# Substitutions in a minibinder against a nuclear transport factor 2 family protein

The target was a nuclear transport factor 2 family protein from Rhodobacterales.

Target sequence: MLAADILQKFVDEMGEAVMRERFDDYRAGVRLPLDILTSVASLTVSTVEDLRGGFDDFTEMLRNRSVTDMIRVVMDAGFESPDCVVGIYETNLLSGDQHVVPPFYSKMWLCRSGDAWQATKIHNTTQDHRWPMLLSRVNPVQWPPKELIQ

Starting minibinder sequence: MKITEEEKEEIKEEFGFSDEELEEFLEELDEALKSGGEYEAKSPPFRRFVFQMPFMMKEVVYRILEKNQ

Predicted starting complex, target first:
């Protein structure tokens, strides 16, 4: 089984959990503590209550922006070890056929738990070390960002 | 940190912050920017911000980040 297939299946299932507002399905895909890294700060999510809070905030934001589809496309992935998949994927948030924000990229670490996979770490960045949300203000230079391909 | 009063009000409205939450958020954002990205989020409003950053919906914050980096 290819690492990219594992990651694609995982992000599709997590996206569906978010779009259907099914926290139990979302929770099952996360191994706490979950590390979320950005260029500004990091956040360690250590409790189910904190995870639920973030989930609820995210689903509310999607509703407020009338998002109808969340589409993830894996760009590359590999086994860092037999029990660890690391990969890069693009996220598209659509309202009908229109992006509500420019596509953005994430690097994700999955750890095996029996026959399942769980996210332990997510790192978000841009092509030029800037926020993905500012792509409309920054001329695209290269796609995807080179720092995420490593 | 370079931030206008209009931008502060936009943040307050976008996140639904009280005055106290806005103050906590701005103080922590300033501290995080000075640390060069090694900063661990502490206060509830700033933790909420970091959790949401992958989704990129709060444009006023990104304008502030851009002009202060």
């Amino acid at each position: 089984m290819l690492a990219a297939d594992i990651l694609q299946k995982f992000v599709d299932e997590m996206g569906e959990a978010v779009m259907r507002e099914r926290f139990d399905d979302y929770r099952a895909g996360v191994r706490l503590p979950l590390d979320i890294l950005t260029s500004v700060a990091s956040l360690t999510v250590s409790t189910v209550e904190d995870l639920r809070g973030g989930f609820d905030d995210f689903t509310e934001m999607l509703r407020n922006r009338s998002v109808t589809d969340m589409i993830r496309v894996v760009m590359d992935a590999g086994f860092e070890s037999p029990d660890c998949v690391v990969g890069i994927y693009e996220t598209n948030l659509l309202s009908g056929d229109q992006h509500v924000v420019p596509p953005f990229y994430s690097k994700m670490w999955l750890c095996r738990s029996g026959d399942a996979w769980q996210a332990t770490k997510i790192h978000n960045t841009t092509q030029d070390h800037r926020w993905p949300m500012l792509l409309s203000r920054v001329n695209p230079v290269q796609w995807p960002p080179k720092e995420l391909i490593q | 940190m370079k931030i206008t009063e209009e931008e502060k009000e936009e943040i307050k409205e976008e996140f639904g912050f009280s005055d106290e939450e806005l103050e906590e958020f701005l103080e922590e954002l300033d501290e995080a920017l000075k640390s060069g990205g090694e900063y661990e989020a502490k206060s509830p409003p700033f933790r909420r911000f970091v959790f949401q950053m992958p989704f990129m919906m709060k444009e006023v914050v990104y304008r502030i980040l851009e002009k202060n980096q």

All structures and binding effects here were computed rather than measured, so each outcome is a prediction.

## Candidate 1: Met57Pro

In the starting design, which served as the first reference, binder Met57 sat in the loop after helix 3 and lay against target Met61, Arg65, Val100 and Val101. With proline in its place, predicted affinity rose sharply.

Pro57 still touched target Val101 but otherwise nestled against the rings of Phe104 and Trp131. Binder Glu14 also gained a salt bridge to target Arg65, while binder Leu33 and Pro54 reached target Val40 and Ile36, respectively. Proline restricts the backbone, and it may have held the loop in a shape suited to this nonpolar surface. This candidate became the reference.

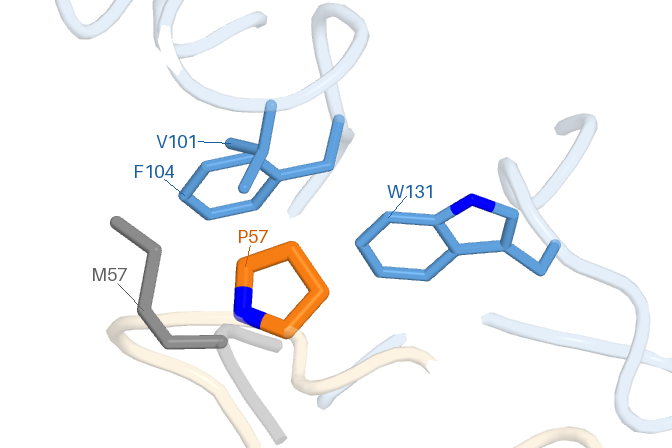
Met57Pro, with the old binder laid onto the new pose, showing the old side chain in gray, the new one in orange and target Val101, Phe104 and Trp131 in blue. Only one of the repeated predictions is pictured each time, with dashes for its possible hydrogen bonds; the text counts only contacts that most of the models share.

## Candidate 2: Ala32Phe + Glu66Leu

Binder Ala32, in helix 2, grazed target Val40, and binder Glu66, in helix 4, only brushed target His129. Together, the substitutions were predicted to diminish binding greatly, and neither was kept.

Phe32 pressed against target Val40 and Leu66 against target Pro132, but the binder shifted. It gained some aromatic contacts and lost others of different kinds, including the salt bridge to target Arg65. The added bulk may have displaced it, although the two substitutions' effects could not be separated.

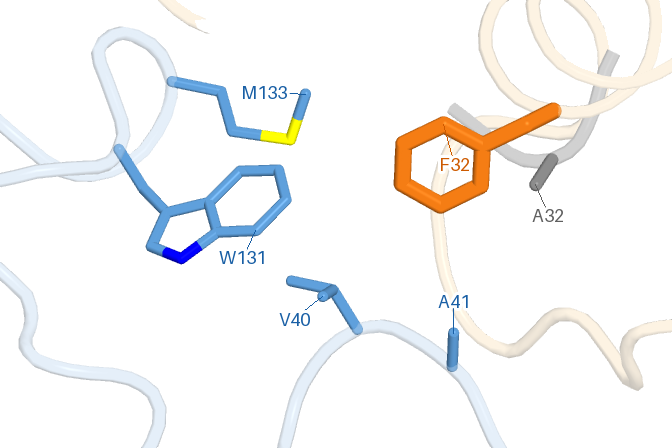
Ala32Phe beside target Val40, Ala41, Trp131 and Met133.

## Candidate 3: Arg48Tyr

Binder Arg48, in helix 3, formed a salt bridge with target Asp57. Predicted affinity fell steeply with tyrosine, so the reference stood.

The complex could not be modeled reliably, leaving no new contacts to interpret. Tyrosine lacks arginine's positive charge and flexible reach, which probably made it a poor partner for the aspartate.

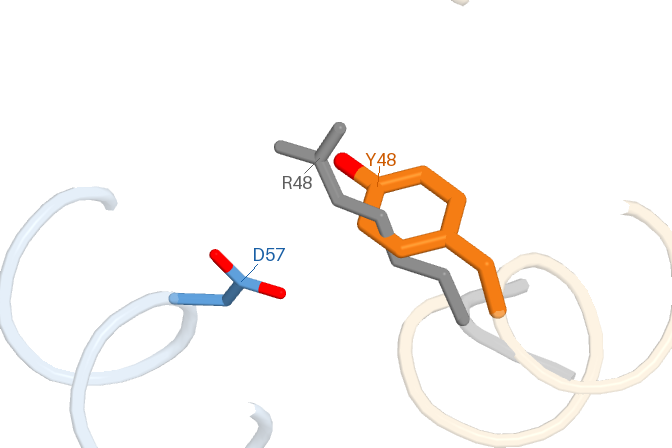
Arg48Tyr shown with target Asp57.

## Candidate 4: Tyr62Ile

From helix 4, binder Tyr62 hydrogen-bonded to target Asn124 and rested against His129 and Trp131. Isoleucine was predicted to diminish binding and was not adopted.

Of those partners, Ile62 retained only Trp131. Elsewhere, hydrogen bonds to target Ser42 and Thr44 disappeared, and binder Pro57 left target Val101. A shorter side chain with neither ring nor hydroxyl apparently could not span this partly polar, partly aromatic patch.

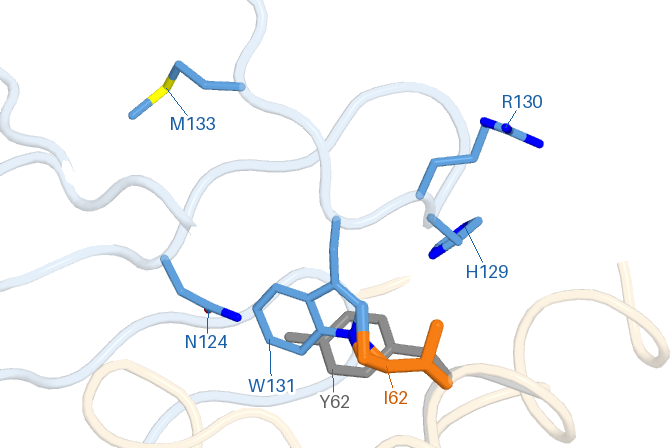
Tyr62Ile among target Asn124, His129, Arg130, Trp131 and Met133.

## Candidate 5: Arg48Ser

Here a small polar residue replaced binder Arg48, the salt-bridge partner of target Asp57. Predicted affinity fell, and arginine stayed.

Ser48 hydrogen-bonded to the same aspartate, while binder Leu33 lost touch with target Val40. The penalty was milder than with tyrosine, suggesting that a neutral hydrogen bond recovered part of what the charge pair had supplied.

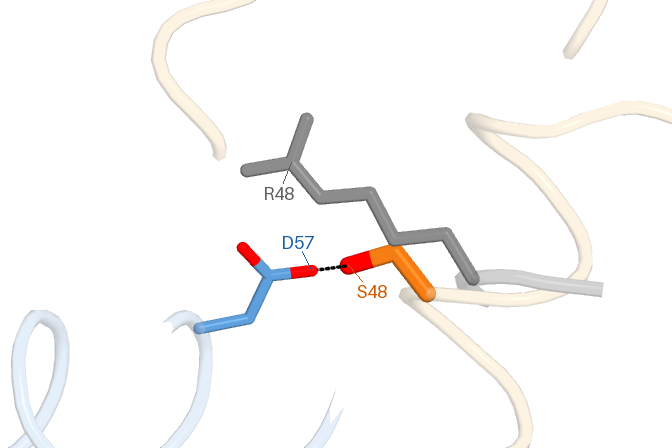
Arg48Ser next to target Asp57.

## Candidate 6: Leu65Val

Binder Leu65, in helix 4, lay against target Val40 and His129. Shortening it to valine brought a large fall in predicted affinity, leaving the reference unchanged.

Val65 contacted target Trp131 instead, and binder Tyr62 lost its hydrogen bond to target Asn124. Leucine's length was probably needed to seat this helix. Valine also branches close to the backbone, which helices tend to accommodate less well.

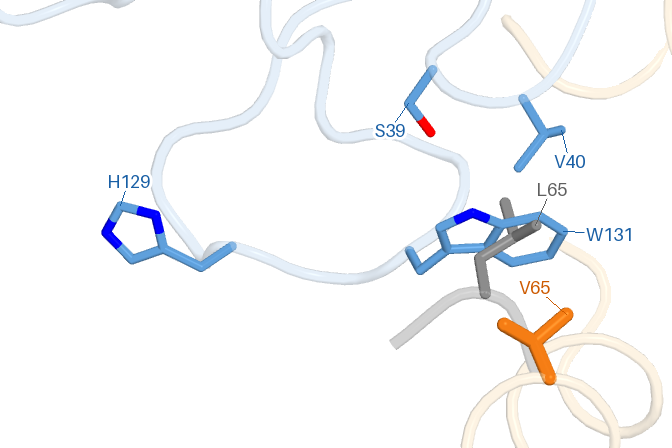
Leu65Val with target Ser39, Val40, His129 and Trp131.

## Candidate 7: Tyr39His + Lys58Leu

Both substitutions lay in binder loops. Tyr39 hydrogen-bonded through its backbone to target Ser42, and Lys58 skimmed target Met61 and Trp131. The pair was predicted to boost binding, and it joined Met57Pro in the new reference.

His39 preserved the backbone pairing with Ser42 and added contact with target Ala41, whereas Leu58 only grazed target Arg65 and Trp131. Binder Phe15 now reached target Met61, and binder Gln52 engaged target Phe58 and the backbone of Gly54, though binder Leu33 and Glu40 lost contacts. The benefit may have come from better seating against this target helix, but neither substitution could be credited alone.

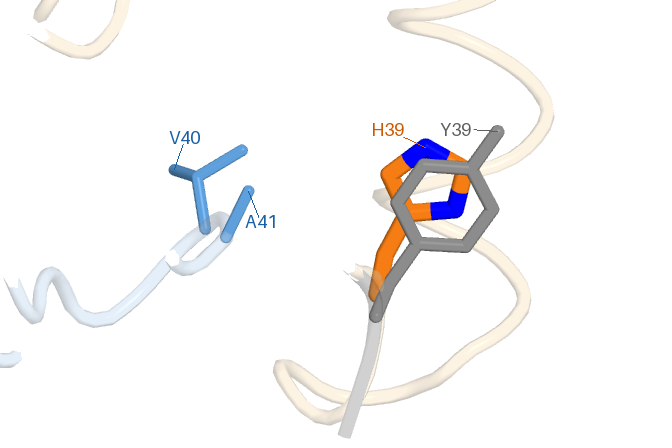
Tyr39His beside target Val40 and Ala41.

## Candidate 8: Pro54Ile

Binder Pro54, in the loop after helix 3, fitted against target Ile36, Ile122 and Asn124, and its backbone hydrogen-bonded to target Ser106. With isoleucine, predicted affinity fell, so proline was retained.

Ile54 kept the packing partners but not the hydrogen bond. Nearby, binder Gln52 parted from target Phe58, and binder Phe55 from target Ile122. Proline's ring likely set a loop geometry that hydrophobicity alone could not reproduce.

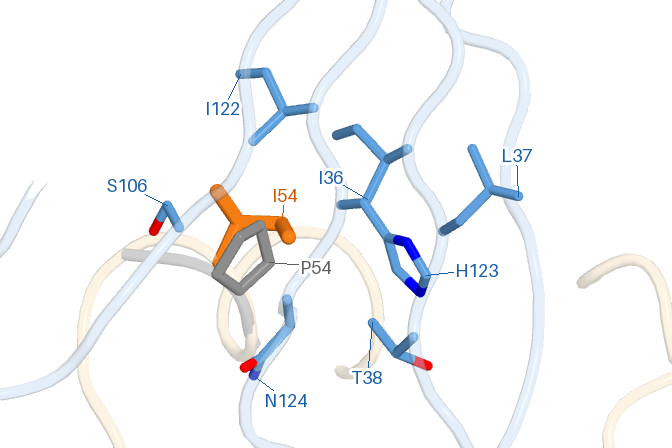
Pro54Ile amid target Ile36, Thr38, Ser106, Ile122 and Asn124.

## Candidate 9: Phe51Leu

Binder Phe51 projected from helix 3 into a pocket lined by target Ile36, Leu43, Val45, Leu51 and Gly54. The substitution was predicted to diminish binding severely and was dropped.

The new leucine touched most of that lining but no longer reached target Leu51. Binder Gln52 and Met56 also lost contacts along the target helix. The larger, flat aromatic ring seemed to fill the pocket in a way that positioned its neighbors too.

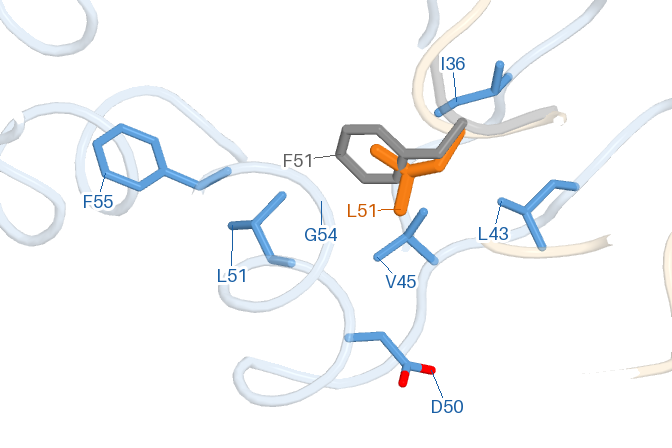
Binder Phe51Leu with target Ile36, Leu43, Val45, Leu51 and Gly54.

## Candidate 10: Glu14Ile

In helix 1, binder Glu14 made a salt bridge with target Arg65. Predicted affinity was essentially unchanged by isoleucine, and the reference kept glutamate.

Ile14 merely brushed target Met61, and binder Met56 lost contact with target Arg65. This salt bridge therefore appeared dispensable, unlike the one at binder position 48. A charge pair can contribute little when its attraction only repays the cost of shedding water.

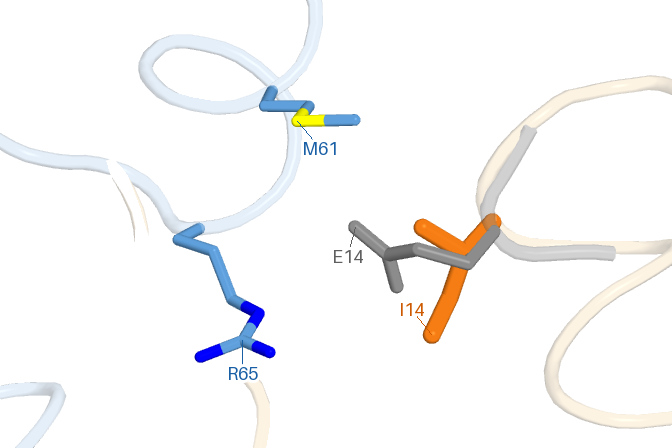
Glu14Ile near target Met61 and Arg65.

## Candidate 11: Arg48Ile

This candidate put a branched hydrocarbon where binder Arg48 had paired with target Asp57. A steep fall in predicted affinity followed, and the reference held.

As with tyrosine, no dependable binding arrangement emerged. Isoleucine's side chain offers an aspartate neither charge nor a hydrogen bond. Taken together, the replacements suggested that this site favored a positive charge, partly accepted a small polar group and tolerated uncharged bulk poorly.

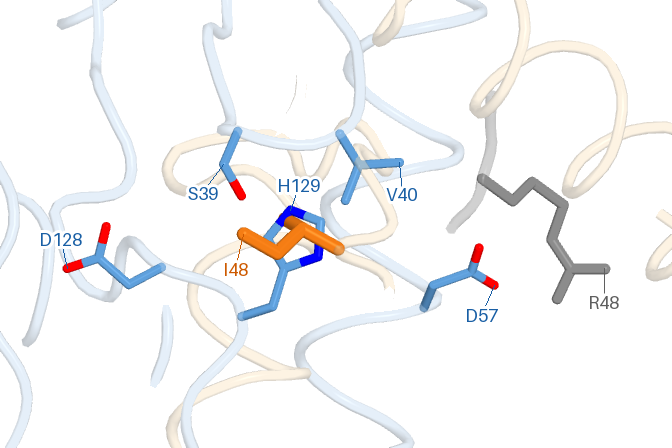
Arg48Ile laid onto the earlier design's pose, with target Ser39, Val40, Asp57, Asp128 and His129.

## Candidate 12: Phe55Met

The binder's loop residue Phe55 leaned on target Phe58 and Ile122. Methionine left predicted affinity about level and was not carried forward.

Met55 kept only the contact with target Phe58. Binder Gln52 lost interactions, but binder Met56 and Pro57 picked up target Val101 and Pro132, respectively. A flexible nonpolar chain apparently served about as well as a ring here, perhaps because the loop compensated.

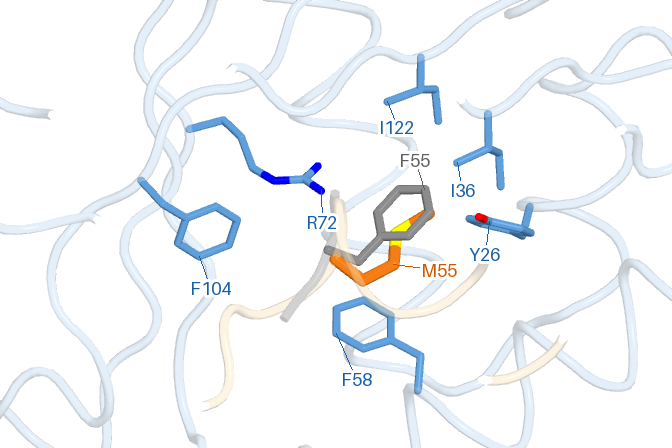
Binder Phe55Met among target Tyr26, Ile36, Phe58, Arg72, Phe104 and Ile122.

## Candidate 13: Gln52Leu

Binder Gln52, in helix 3, hydrogen-bonded to the backbone of target Gly54 and touched target Phe58 and Met61. Predicted binding hardly changed with leucine, so the reference remained as it was.

Leu52 gave up the hydrogen bond and lay along target Asp57, Phe58 and Met61. Packing by a similarly sized side chain plausibly made up for the missing polar interaction.

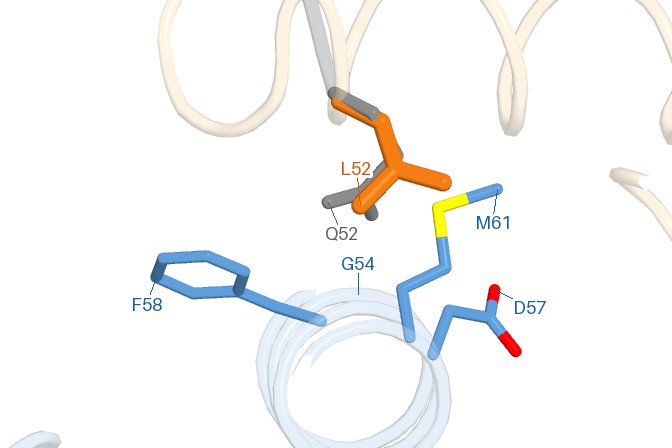
Gln52Leu against target Gly54, Asp57, Phe58 and Met61.

## Candidate 14: Gln52Met + Glu59Asp

Binder Gln52, which engaged target Gly54, Phe58 and Met61, changed alongside binder Glu59, a helix 4 residue resting on target Trp131. Predicted affinity fell sharply, and both substitutions were discarded.

Met52 found the same partners as leucine had, but Asp59 made no lasting contact with the target. Binder Pro57 and Tyr62 also lost target Val101 and Thr126, respectively. Since leucine had been tolerated at 52, the shortening at 59 was the likelier cause, though it was never tested alone.

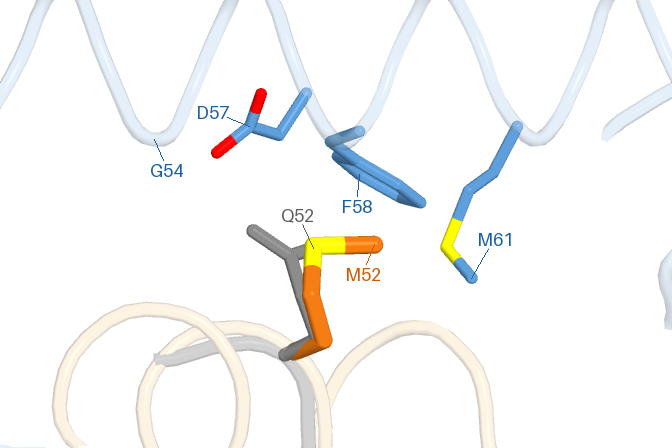
Gln52Met alongside target Gly54, Asp57, Phe58 and Met61.

## Candidate 15: Met53Arg + Phe55Ala

Binder Met53, in helix 3, covered target Thr38 and Val40 and made a backbone hydrogen bond to target Asn124. Binder Phe55 contacted target Phe58 and Ile122. Replacing both was predicted to diminish binding greatly, and the reference was retained.

Arg53 only skimmed target Thr126, while Ala55 touched target Phe58 and Phe104. Binder Arg47 also lost its hydrogen bond to the backbone of target Thr44. Introducing charge at a largely nonpolar site and removing a ring could each have been costly.

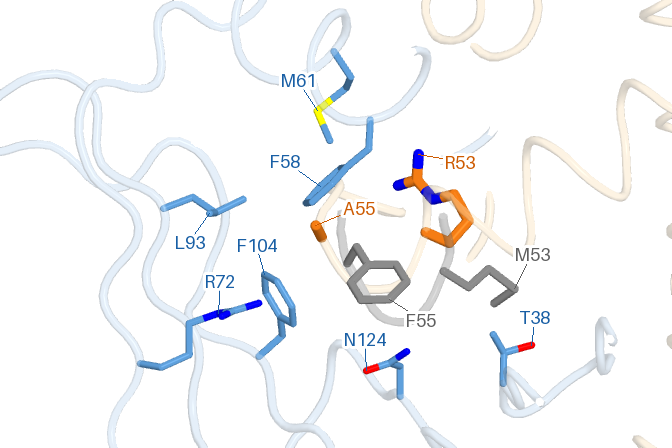
Met53Arg + Phe55Ala with target Thr38, Phe58, Met61, Phe104 and Asn124.

## Candidate 16: Phe55Glu + Pro57Leu

Within one binder loop, Phe55 met target Phe58 and Ile122, and Pro57 met target Val101 and Phe104. Predicted affinity fell far below that of the reference, which stayed in place.

Glu55 now lay against target Phe104, and Leu57 moved to target Met61, a partner of the original methionine. Placing a carboxylate among nonpolar groups and releasing proline's backbone restraint were both plausible causes, but their shares were unknown.

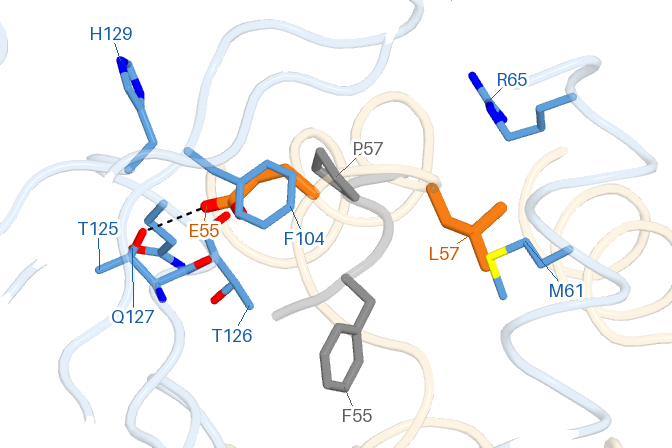
Phe55Glu + Pro57Leu, with the old binder laid onto the new pose, near target Met61, Arg65, Phe104 and Thr126.

## Candidate 17: Gln69His

Gln69, at the binder's C-terminus, made glancing contact with target Asp128 and His129. Histidine made no appreciable difference to predicted affinity and was not kept.

His69 settled more closely against target His129. Chain ends are often mobile, which may explain why the closer contact added so little.

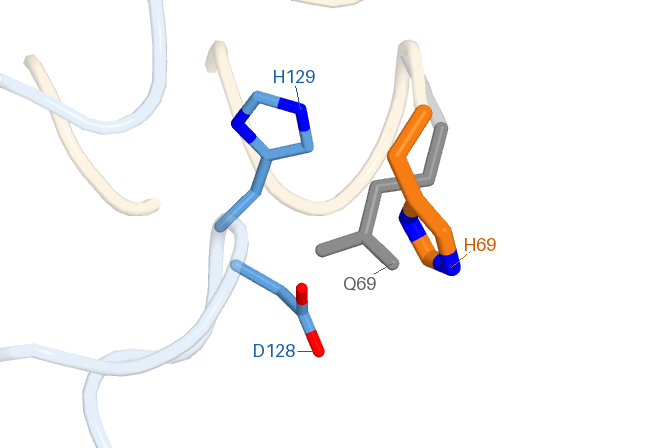
Gln69His beside target Asp128 and His129.

## Candidate 18: Glu40Arg + Phe46Tyr

The binder's loop residue Glu40 lightly touched target Ser42 and Thr44, while binder Phe46, in helix 3, rested on target Ala41. This combination was predicted to diminish binding strongly and was set aside.

Arg40 remained a marginal contact, and Tyr46 kept target Ala41 while adding a hydrogen bond to the backbone of target Val40. These local contacts did not explain the result. Binder His39, Arg47 and Gln52 all lost interactions, suggesting a wider disturbance from either substitution or both.

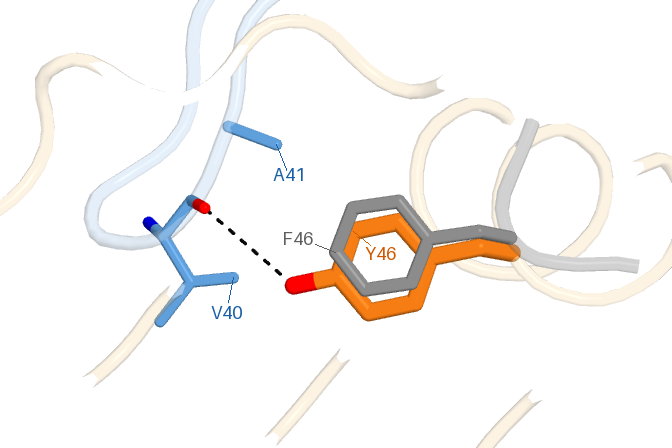
Phe46Tyr next to target Val40 and Ala41.

## Candidate 19: Phe51Met + Gln52Gly

Binder Phe51 occupied the pocket of target Ile36, Leu43, Val45, Leu51 and Gly54, and its neighbor Gln52 engaged target Gly54, Phe58 and Met61. With both replaced, predicted affinity fell heavily, and the candidate was rejected.

Met51 reached only target Leu43 and Gly54, Gly52 had no stable contact, and the binder shifted, losing the hydrogen bond to target Ser106. An underfilled pocket would fit the earlier Phe51Leu result, although glycine could also have loosened helix 3.

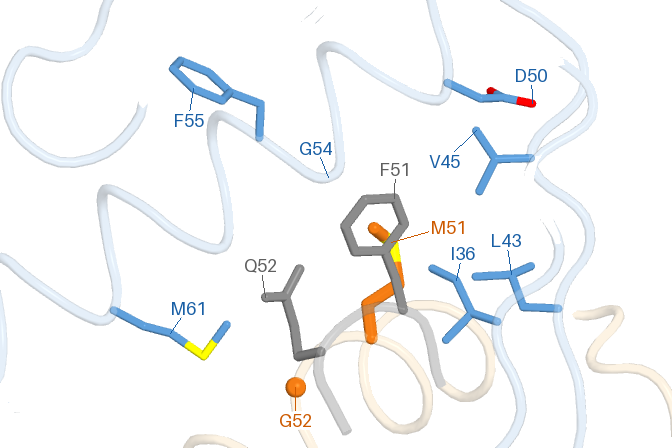
Phe51Met + Gln52Gly with target Ile36, Leu43, Val45, Gly54 and Met61.

## The final design

The best design was candidate 7, carrying Tyr39His + Met57Pro + Lys58Leu. Its predicted affinity was far above that of the starting design, and its interface was modeled with confidence.

Final sequence: MKITEEEKEEIKEEFGFSDEELEEFLEELDEALKSGGEHEAKSPPFRRFVFQMPFMPLEVVYRILEKNQ

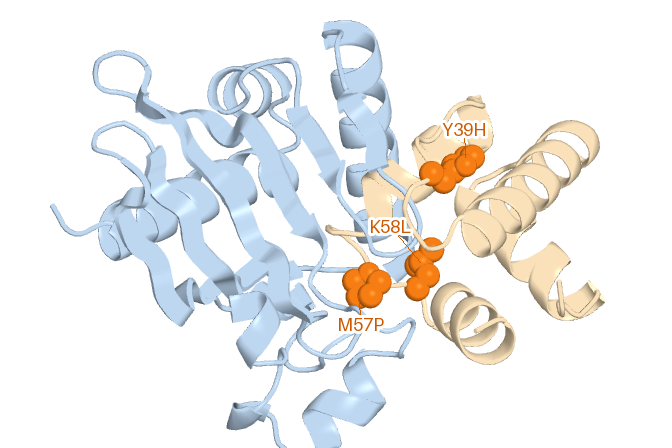
The whole final complex, with the target in pale blue, the binder in pale orange and the side chains that differ from the start as orange spheres.

## What the predictions favored for this target

The predictions favored a hydrophobic center built from binder helix 3 and the following loop. Phenylalanine at 51 filled the pocket around target Ile36, Leu43 and Val45. Prolines at 54 and 57 fitted the loop against target Ile122, Val101 and Phe104, with Met57Pro giving the only gain traceable to a single substitution. Binder position 55 accepted phenylalanine or methionine, and 52 accepted glutamine or leucine.

Around that center, the models preferred binder Arg48 opposite target Asp57, and binder Tyr62 and Leu65 against the target loops bearing Val40, His129 and Trp131. Binder His39 and Leu58 were favored as a pair, with the backbone pairing to target Ser42 preserved. Binder positions 14 and 69 tolerated the substitutions tried.

The clearest changes to avoid for predicted binding were removing the charge at binder position 48, shrinking 51, 62 or 65, and replacing Pro54. Paired substitutions argued, less conclusively, against charge at 53 or 55, very small residues at 52 or 55, a shorter side chain at 59 and bulk at 32. A new contact alone did not ensure a predicted gain, especially when established ones were lost.